Side-chain swaps in a minibinder for a bacterial cupin

A tryptophan just past a pair of prolines is the landmark of this binding site, a stretch of beta strands and flanking loops on a bacterial cupin domain-containing protein. Facing it is a 69-residue minibinder with two helices joined by a loop.

Target sequence: MQIRRASTDIVTAEYGGDFRRIYPWAGVATPPWGSALMTIAPGASSSRHNHDEEETFIILAGEGVMNVDDEAQEVKRGDVIYLPRFSHHHLQNTSLTTALEFLTIWWGAPEAA

Starting binder: GRRRILRMIAQLKRAIKREAQRMALAFHRQLAADDDESKGQQDALEFLGEMEAVYQEYNRKINYLKSLL

Here is the predicted structure of the unmutated complex.
């Protein structure tokens, strides 16, 4: 049994927020996906980037604006956002007082054509 | 034979994806039904743990099949 205790787990400042990587997890057989918990401070935004993995965000708390390529949409707790390979994306926390929290899961870097 | 075993392994890998999708939809419905945000990260960790447990069950079957190659 391996345990990641929330009180002692590592949170790093990455991608414009507090990033708690769950998978890959050293010493645990790696599932075909990566995952992390992310927190964006009030008034902050995640870093805009792209990558060749597919990704989904699941909003756990708060509200904001999800930007994907040339589109922008308001999002809130319970919303699921699909991010295609190579989409340019970032998530803005539009609250000045409340953290925006989400789970991210990414998978499958397909063979480059 | 070896080809049959490899096909069974591929089927199990596809089943992992289907189960992950099913579990993600269930989690989305859970979040929609309960707006208590104070437990959001705890609920997400429990969901990830359930996904990982399902993966490990399938992975044990995959490893057994690989041992027959």
């Amino acid at each position: 049994m391996q345990i990641r205790r929330a009180s002692t787990d590592i949170v790093t400042a990455e991608y414009g927020g507090d990033f708690r990587r769950i998978y890959p997890w050293a010493g645990v057989a790696t599932p075909p996906w990566g995952s992390a918990l992310m927190t964006i401070a009030p008034g902050a935004s995640s870093s805009r980037h792209n990558h060749d993995e597919e990704e989904t965000f699941i909003i756990l708390a708060g509200e904001g604006v999800m930007n994907v390529d040339d589109e922008a949409q308001e999002v809130k707790r319970g919303d699921v956002i699909y991010l295609p390979r190579f989409s340019h994306h970032h998530l803005q926390n539009t609250s000045l007082t409340t953290a925006l929290e989400f789970l991210t899961i990414w998978w499958g870097a397909p063979e480059a054509a | 034979g070896r080809r049959r075993i490899l096909r069974m392994i591929a089927q199990l890998k596809r089943a992992i994806k289907r189960e992950a999708q099913r579990m993600a939809l269930a989690f989305h419905r859970q979040l929609a039904a309960d707006d208590d945000e104070s437990k959001g990260q705890q609920d997400a960790l429990e969901f990830l743990g359930e996904m990982e447990a399902v993966y490990q069950e399938y992975n044990r079957k995959i490893n057994y099949l690989k041992s027959l190659l």

All structures and outcomes here come from computation, with nothing measured at the bench. Each candidate is made from, and compared with, the best design so far, called the reference. Target residues are labelled as such, and all others belong to the binder.

Does E37N give the target a stronger partner than the starting design?

Prediction: No, a weaker one. In the binder's loop, E37 rests against target A61 and R77 and hydrogen-bonds to the backbone of target G62. Asparagine is shorter and uncharged, so it may not reproduce that fit, but this candidate has no reliable bound model to check.

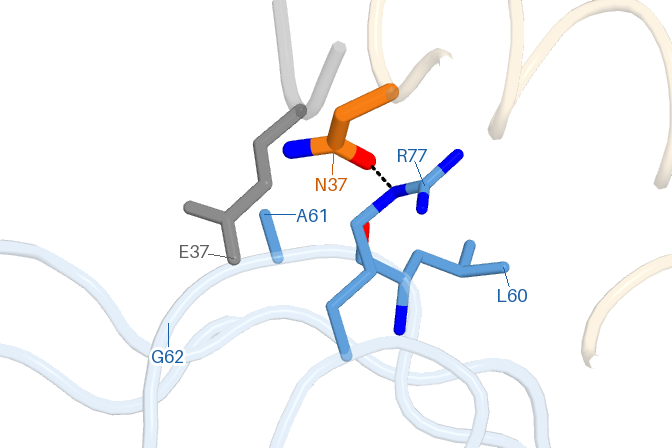
E37N near target L60, A61, G62 and R77, with the old side chain gray, the new one orange and target residues blue. The close-ups each come from a single predicted structure, whose polar contacts are dashed; the text goes by what most predictions agree on, which may be fewer bonds.

Would L31F count as an affinity-maturing swap?

Prediction: No, it erodes affinity. L31, on the first helix, lies against target L60 and G78. The phenylalanine version cannot be placed with confidence, so crowding by the larger ring is only a possible explanation.

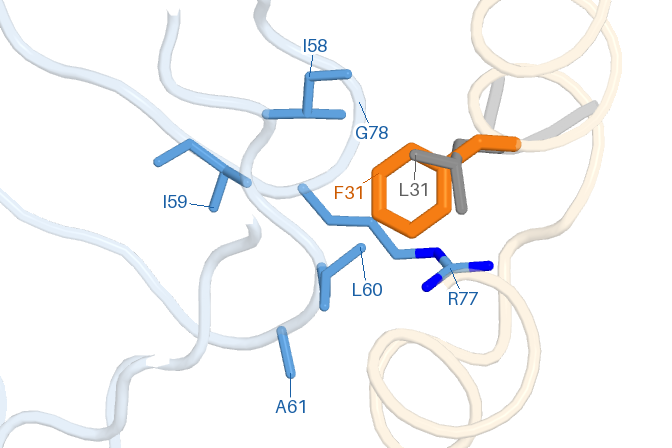
L31F overlaid on the reference pose, near target L60, R77 and G78.

How does A24I alter the interaction between binder and target?

Prediction: It is greatly enhanced. A24, on the first helix, has no consistent partner, whereas isoleucine reaches target I58, I105 and W107. Its branched side chain appears to fill a hydrophobic space that alanine leaves empty. Elsewhere, K17 gains a salt bridge to target E54 and contact with target W107, while D36 gains a backbone hydrogen bond to target R77. This candidate becomes the reference.

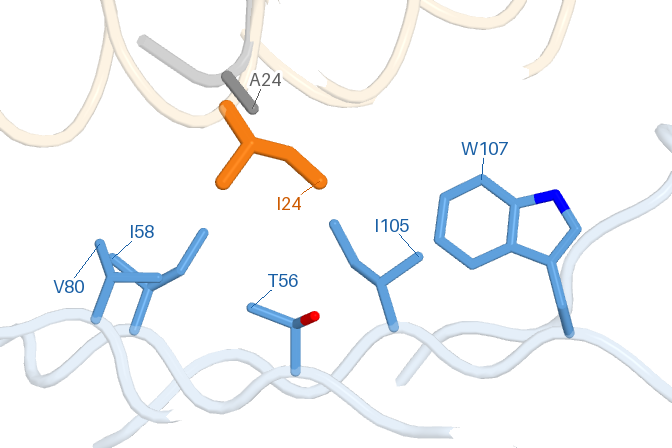
A24I among target I58, V80, I105 and W107.

Relative to the reference, would E37Y raise or lower binding?

Prediction: Lower it, most likely, and by a lot. A bulky aromatic ring replaces the glutamate that bonds to the backbone of target G62, and the resulting pose is uncertain. Taken with E37N, this suggests that the site suits glutamate's combination of reach and charge, perhaps because target R77 is so close.

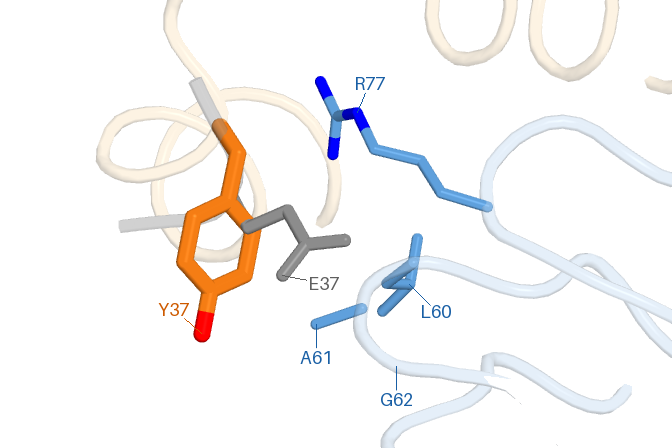
E37Y overlaid on the reference pose, near target A61, G62 and R77.

What's the verdict on I16H?

Prediction: Unfavourable, with much weaker binding. I16, on the first helix, touches target W33, while the more polar histidine touches target P32 instead. I24 also loses target I58 and W107, and K17 loses target W107. In this reference, the cost may come from disturbed packing along the helix more than from histidine's own contact.

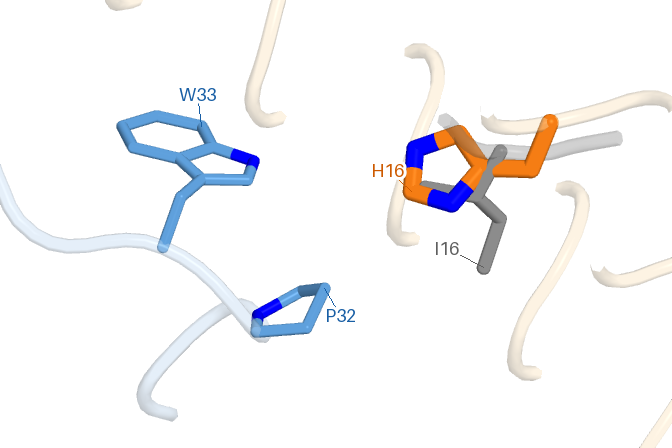
I16H beside target P32 and W33.

Does G49I make the binder a stronger partner?

Prediction: No, a weaker one. G49, on the second helix, only grazes target Y23, and isoleucine adds bulk without making a lasting contact. D36 also loses its backbone bond to target R77, but the contacts offer no clear explanation for the decline.

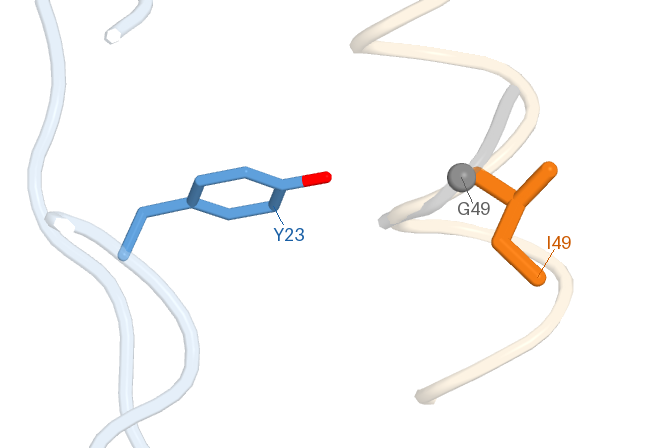
G49I near target Y23.

Would I24F and L45Y together mature affinity?

Prediction: No, they erode it severely. F24 keeps target I58 but trades target I105 and W107 for target V80. On the second helix, Y45 retains leucine's contacts with target I22 and L37 and adds target R4, A6 and D9, hydrogen-bonding to that aspartate. Meanwhile, K17 loses both target E54 and W107. The new contacts apparently fail to make up for the old, though this candidate alone cannot divide the blame between the swaps.

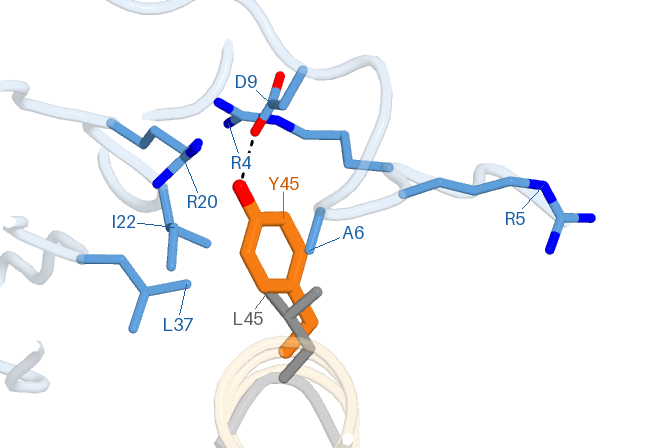
L45Y among target R4, A6, D9, I22 and L37.

What does A20S do to the interaction?

Prediction: It leaves it essentially unaltered. A20, on the first helix, sits at the fringe of target W33 and W107, and serine settles against the latter. I16 loses target W33 as L48 gains it, and I24 loses target W107. Either small side chain seems to fit here, and the reference keeps alanine.

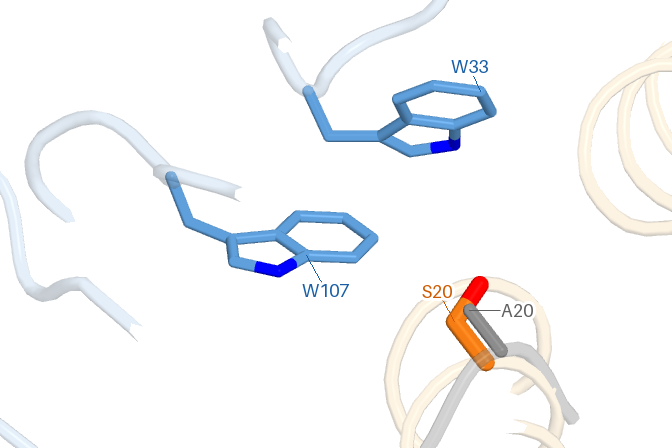
A20S beside target W33 and W107.

Would H28R with Y55I be expected to raise or lower binding?

Prediction: Lower it, most likely. On the first helix, R28 still touches target V80 but lacks histidine's hydrogen bond to the backbone of target G78. On the second, Y55 spans target P31, P32 and W33, of which isoleucine reaches only P32. Aromatic rings sit well against prolines, so that lost coverage is a plausible cost, but neither swap is tested alone.

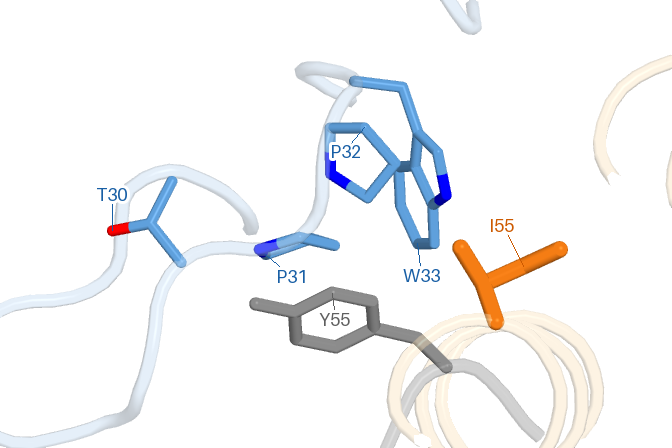
Y55I beside target T30, P31, P32 and W33.

What's the verdict on L31E plus Q41L?

Prediction: Strongly unfavourable, with far weaker binding. In the reference, L31 lies against target R77 and G78, and Q41, on the second helix, meets target L37 and E101. The pair puts a charge at a packing position and removes a polar amide near a target acid. Either could hurt, and there is no trustworthy pose to distinguish them.

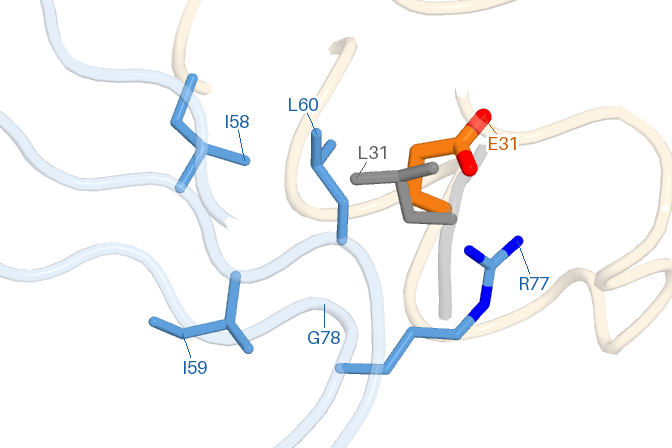
L31E overlaid on the reference pose, near target L60, R77 and G78.

Does Q41F give the target a stronger partner?

Prediction: No, a much weaker one. Glutamine can lie against target L37 while offering a polar tip near target E101. A rigid, nonpolar ring may suit that mixed surface poorly, although its placement is too uncertain to tell.

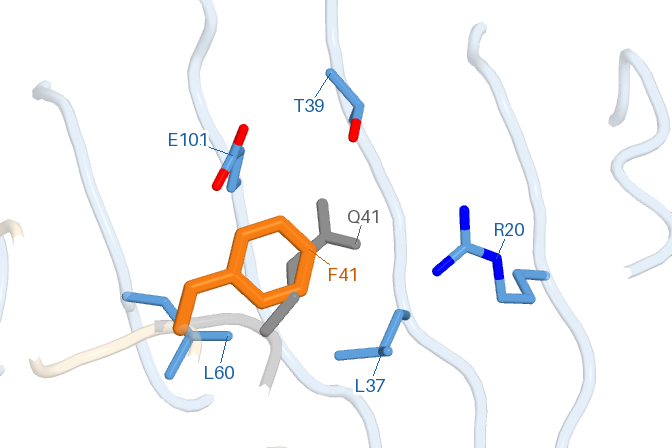
Q41F near target R20, L37, T39 and E101.

Would L48E be considered affinity-maturing?

Prediction: No, affinity declines. From the second helix, L48 nestles among target I22, S35, L103 and I105. Glutamate gains hydrogen bonds to target W33 and S35 but loses target I105. Those bonds probably do not repay the cost of taking a charged group out of water and into a largely hydrophobic patch.

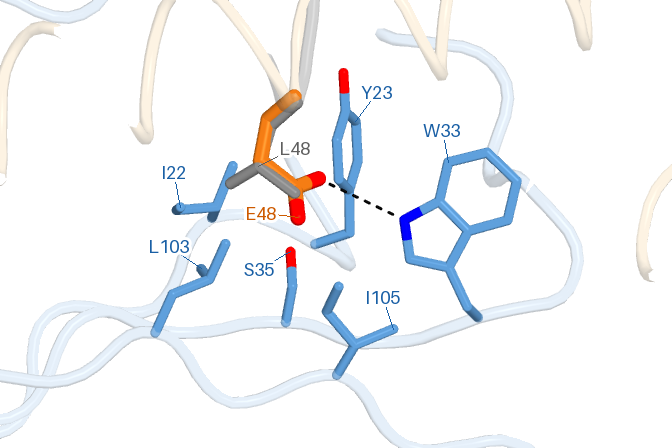
L48E among target I22, W33, S35, L103 and I105.

How does I24F on its own change the interaction?

Prediction: It is diminished. The ring again touches target I58 and V80 while giving up target I105 and W107, and K17 again loses its salt bridge. Shape appears to matter here, with alanine too small and phenylalanine too bulky. The drop is milder than with both I24F and L45Y, suggesting that the tyrosine adds a penalty despite its extra contacts.

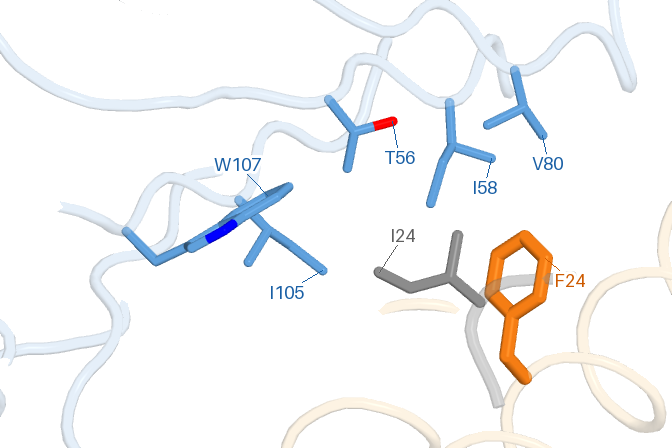
I24F among target I58, V80, I105 and W107.

Is E52Y likely to raise or lower binding?

Prediction: Raise it, most likely. E52, on the second helix, contacts target Y23 and A29. Tyrosine keeps both, adds target V28, P31 and W33, and hydrogen-bonds to the backbone of target A29. A broad ring with a polar tip seems well matched to this loop's nonpolar side chains and accessible backbone. Nearby, Y55 gains a hydrogen bond to the backbone of target T30. E52Y joins A24I in the reference.

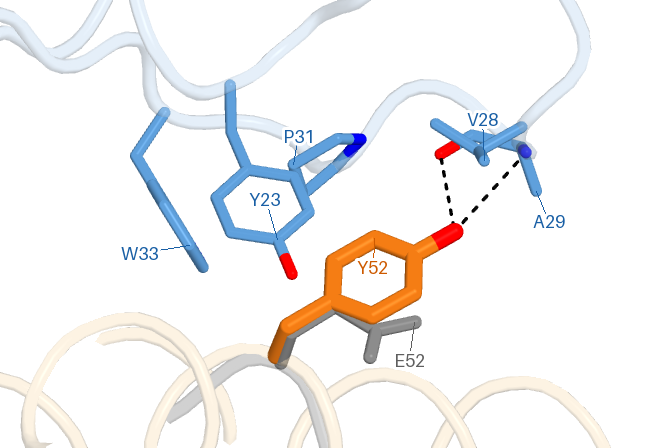
E52Y among target Y23, V28, A29, P31 and W33.

What's the verdict on K17R together with D35M?

Prediction: Unfavourable, with weaker binding. Arginine preserves lysine's salt bridge to target E54 and its contact with target W107. In the binder's loop, position 35 only brushes target R77 before and after. Y52 loses target W33, but the contacts of the swapped residues themselves do not explain the result.

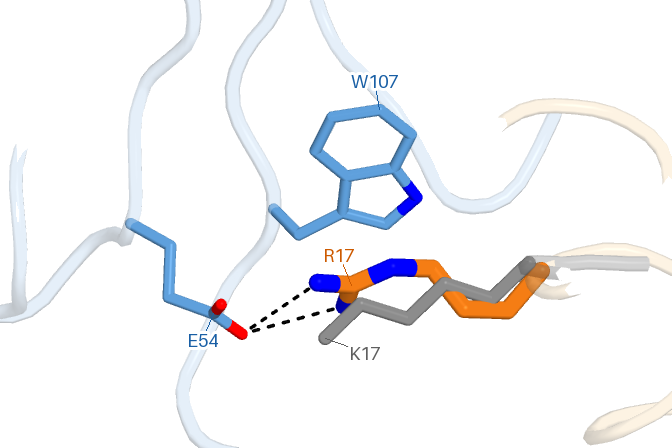
K17R beside target E54 and W107.

Do D34Y and D36W make a stronger partner for the target?

Prediction: No, a far weaker one. In the binder's loop, D34 makes a backbone hydrogen bond to target R77, and D36 skims the same arginine. Two large aromatics remove negative charge and may reshape the loop. With no dependable bound structure, that remains a guess, and neither swap can be singled out.

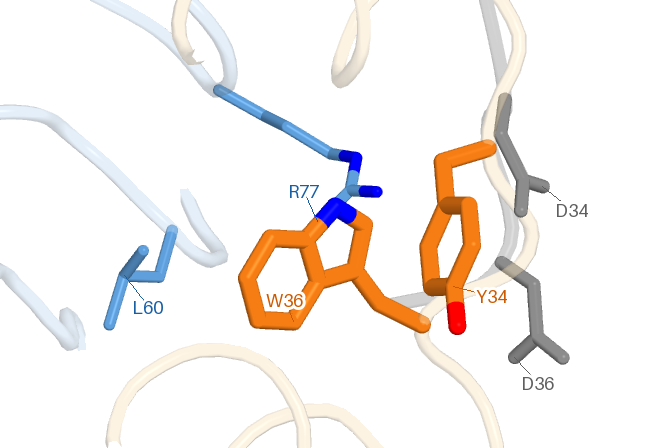
D34Y and D36W overlaid on the reference pose, near target L60 and R77.

Would I16H with H28G count as affinity-maturing?

Prediction: Yes, the pair matures affinity. In this reference I16 touches target P32, and histidine keeps that contact while adding target W107. G28 gives up the hydrogen bond to target G78 and most of the contact with target V80. However, L25 now meets target V80, L31 meets target L60 and L48 meets target W33.

Removing the side chain at position 28 may let the helices settle differently. Since I16H alone fares badly in the earlier reference, its effect may depend on G28, Y52 or both, and neither new swap can take sole credit. Both are carried forward.

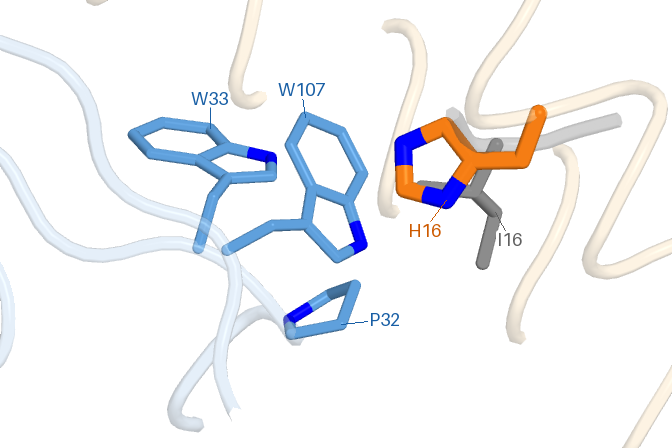
I16H beside target P32, W33 and W107.

The best design overall carries I16H, A24I, H28G and E52Y. It is predicted to bind far better than the start, and its interface is modelled with confidence.

Final binder: GRRRILRMIAQLKRAHKREAQRMILAFGRQLAADDDESKGQQDALEFLGEMYAVYQEYNRKINYLKSLL

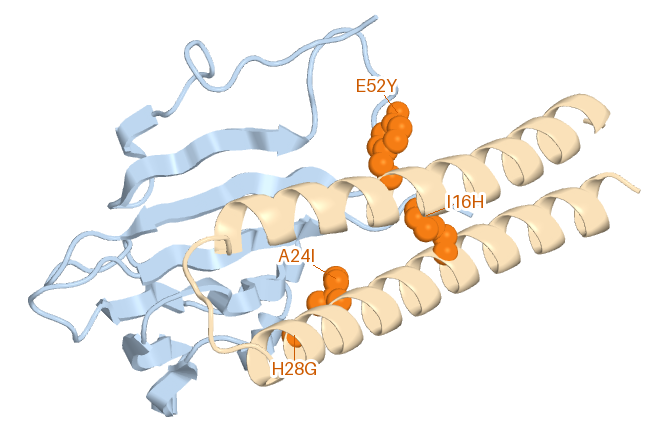
The whole final complex, with the target pale blue, the binder pale orange and side chains that differ from the start as orange spheres.

For this target, the predictions favour a closely fitted hydrophobic core across the strands. Position 24 does best with isoleucine, against target I58, V80 and I105, and position 48 with leucine, against target I22, W33, L103 and I105. F27, L31, A44, L45, F47 and M51 complete that surface, though several of these are never varied. At the target's proline-bearing loop, the favoured arrangement has tyrosines at 52 and 55, combining ring packing with hydrogen bonds to the backbone.

Around the core, the models favour keeping K17 opposite target E54, glutamine at 41, and an acidic binder loop beside target R77, with E37 reaching the backbone of target G62. Position 20 accepts a small residue, either alanine or serine. H16 and G28 are supported only as a pair, in a binder that already has Y52.

The predictions argue against aromatics at 24, 31, 37 and 41, paired aromatics at 34 and 36, and probably tyrosine at 45. They also disfavour asparagine at 37, a negative charge at 48 and isoleucine's bulk at 49. Added size appears to pay where it fits the target's surface and lets the rest of the interface stay seated.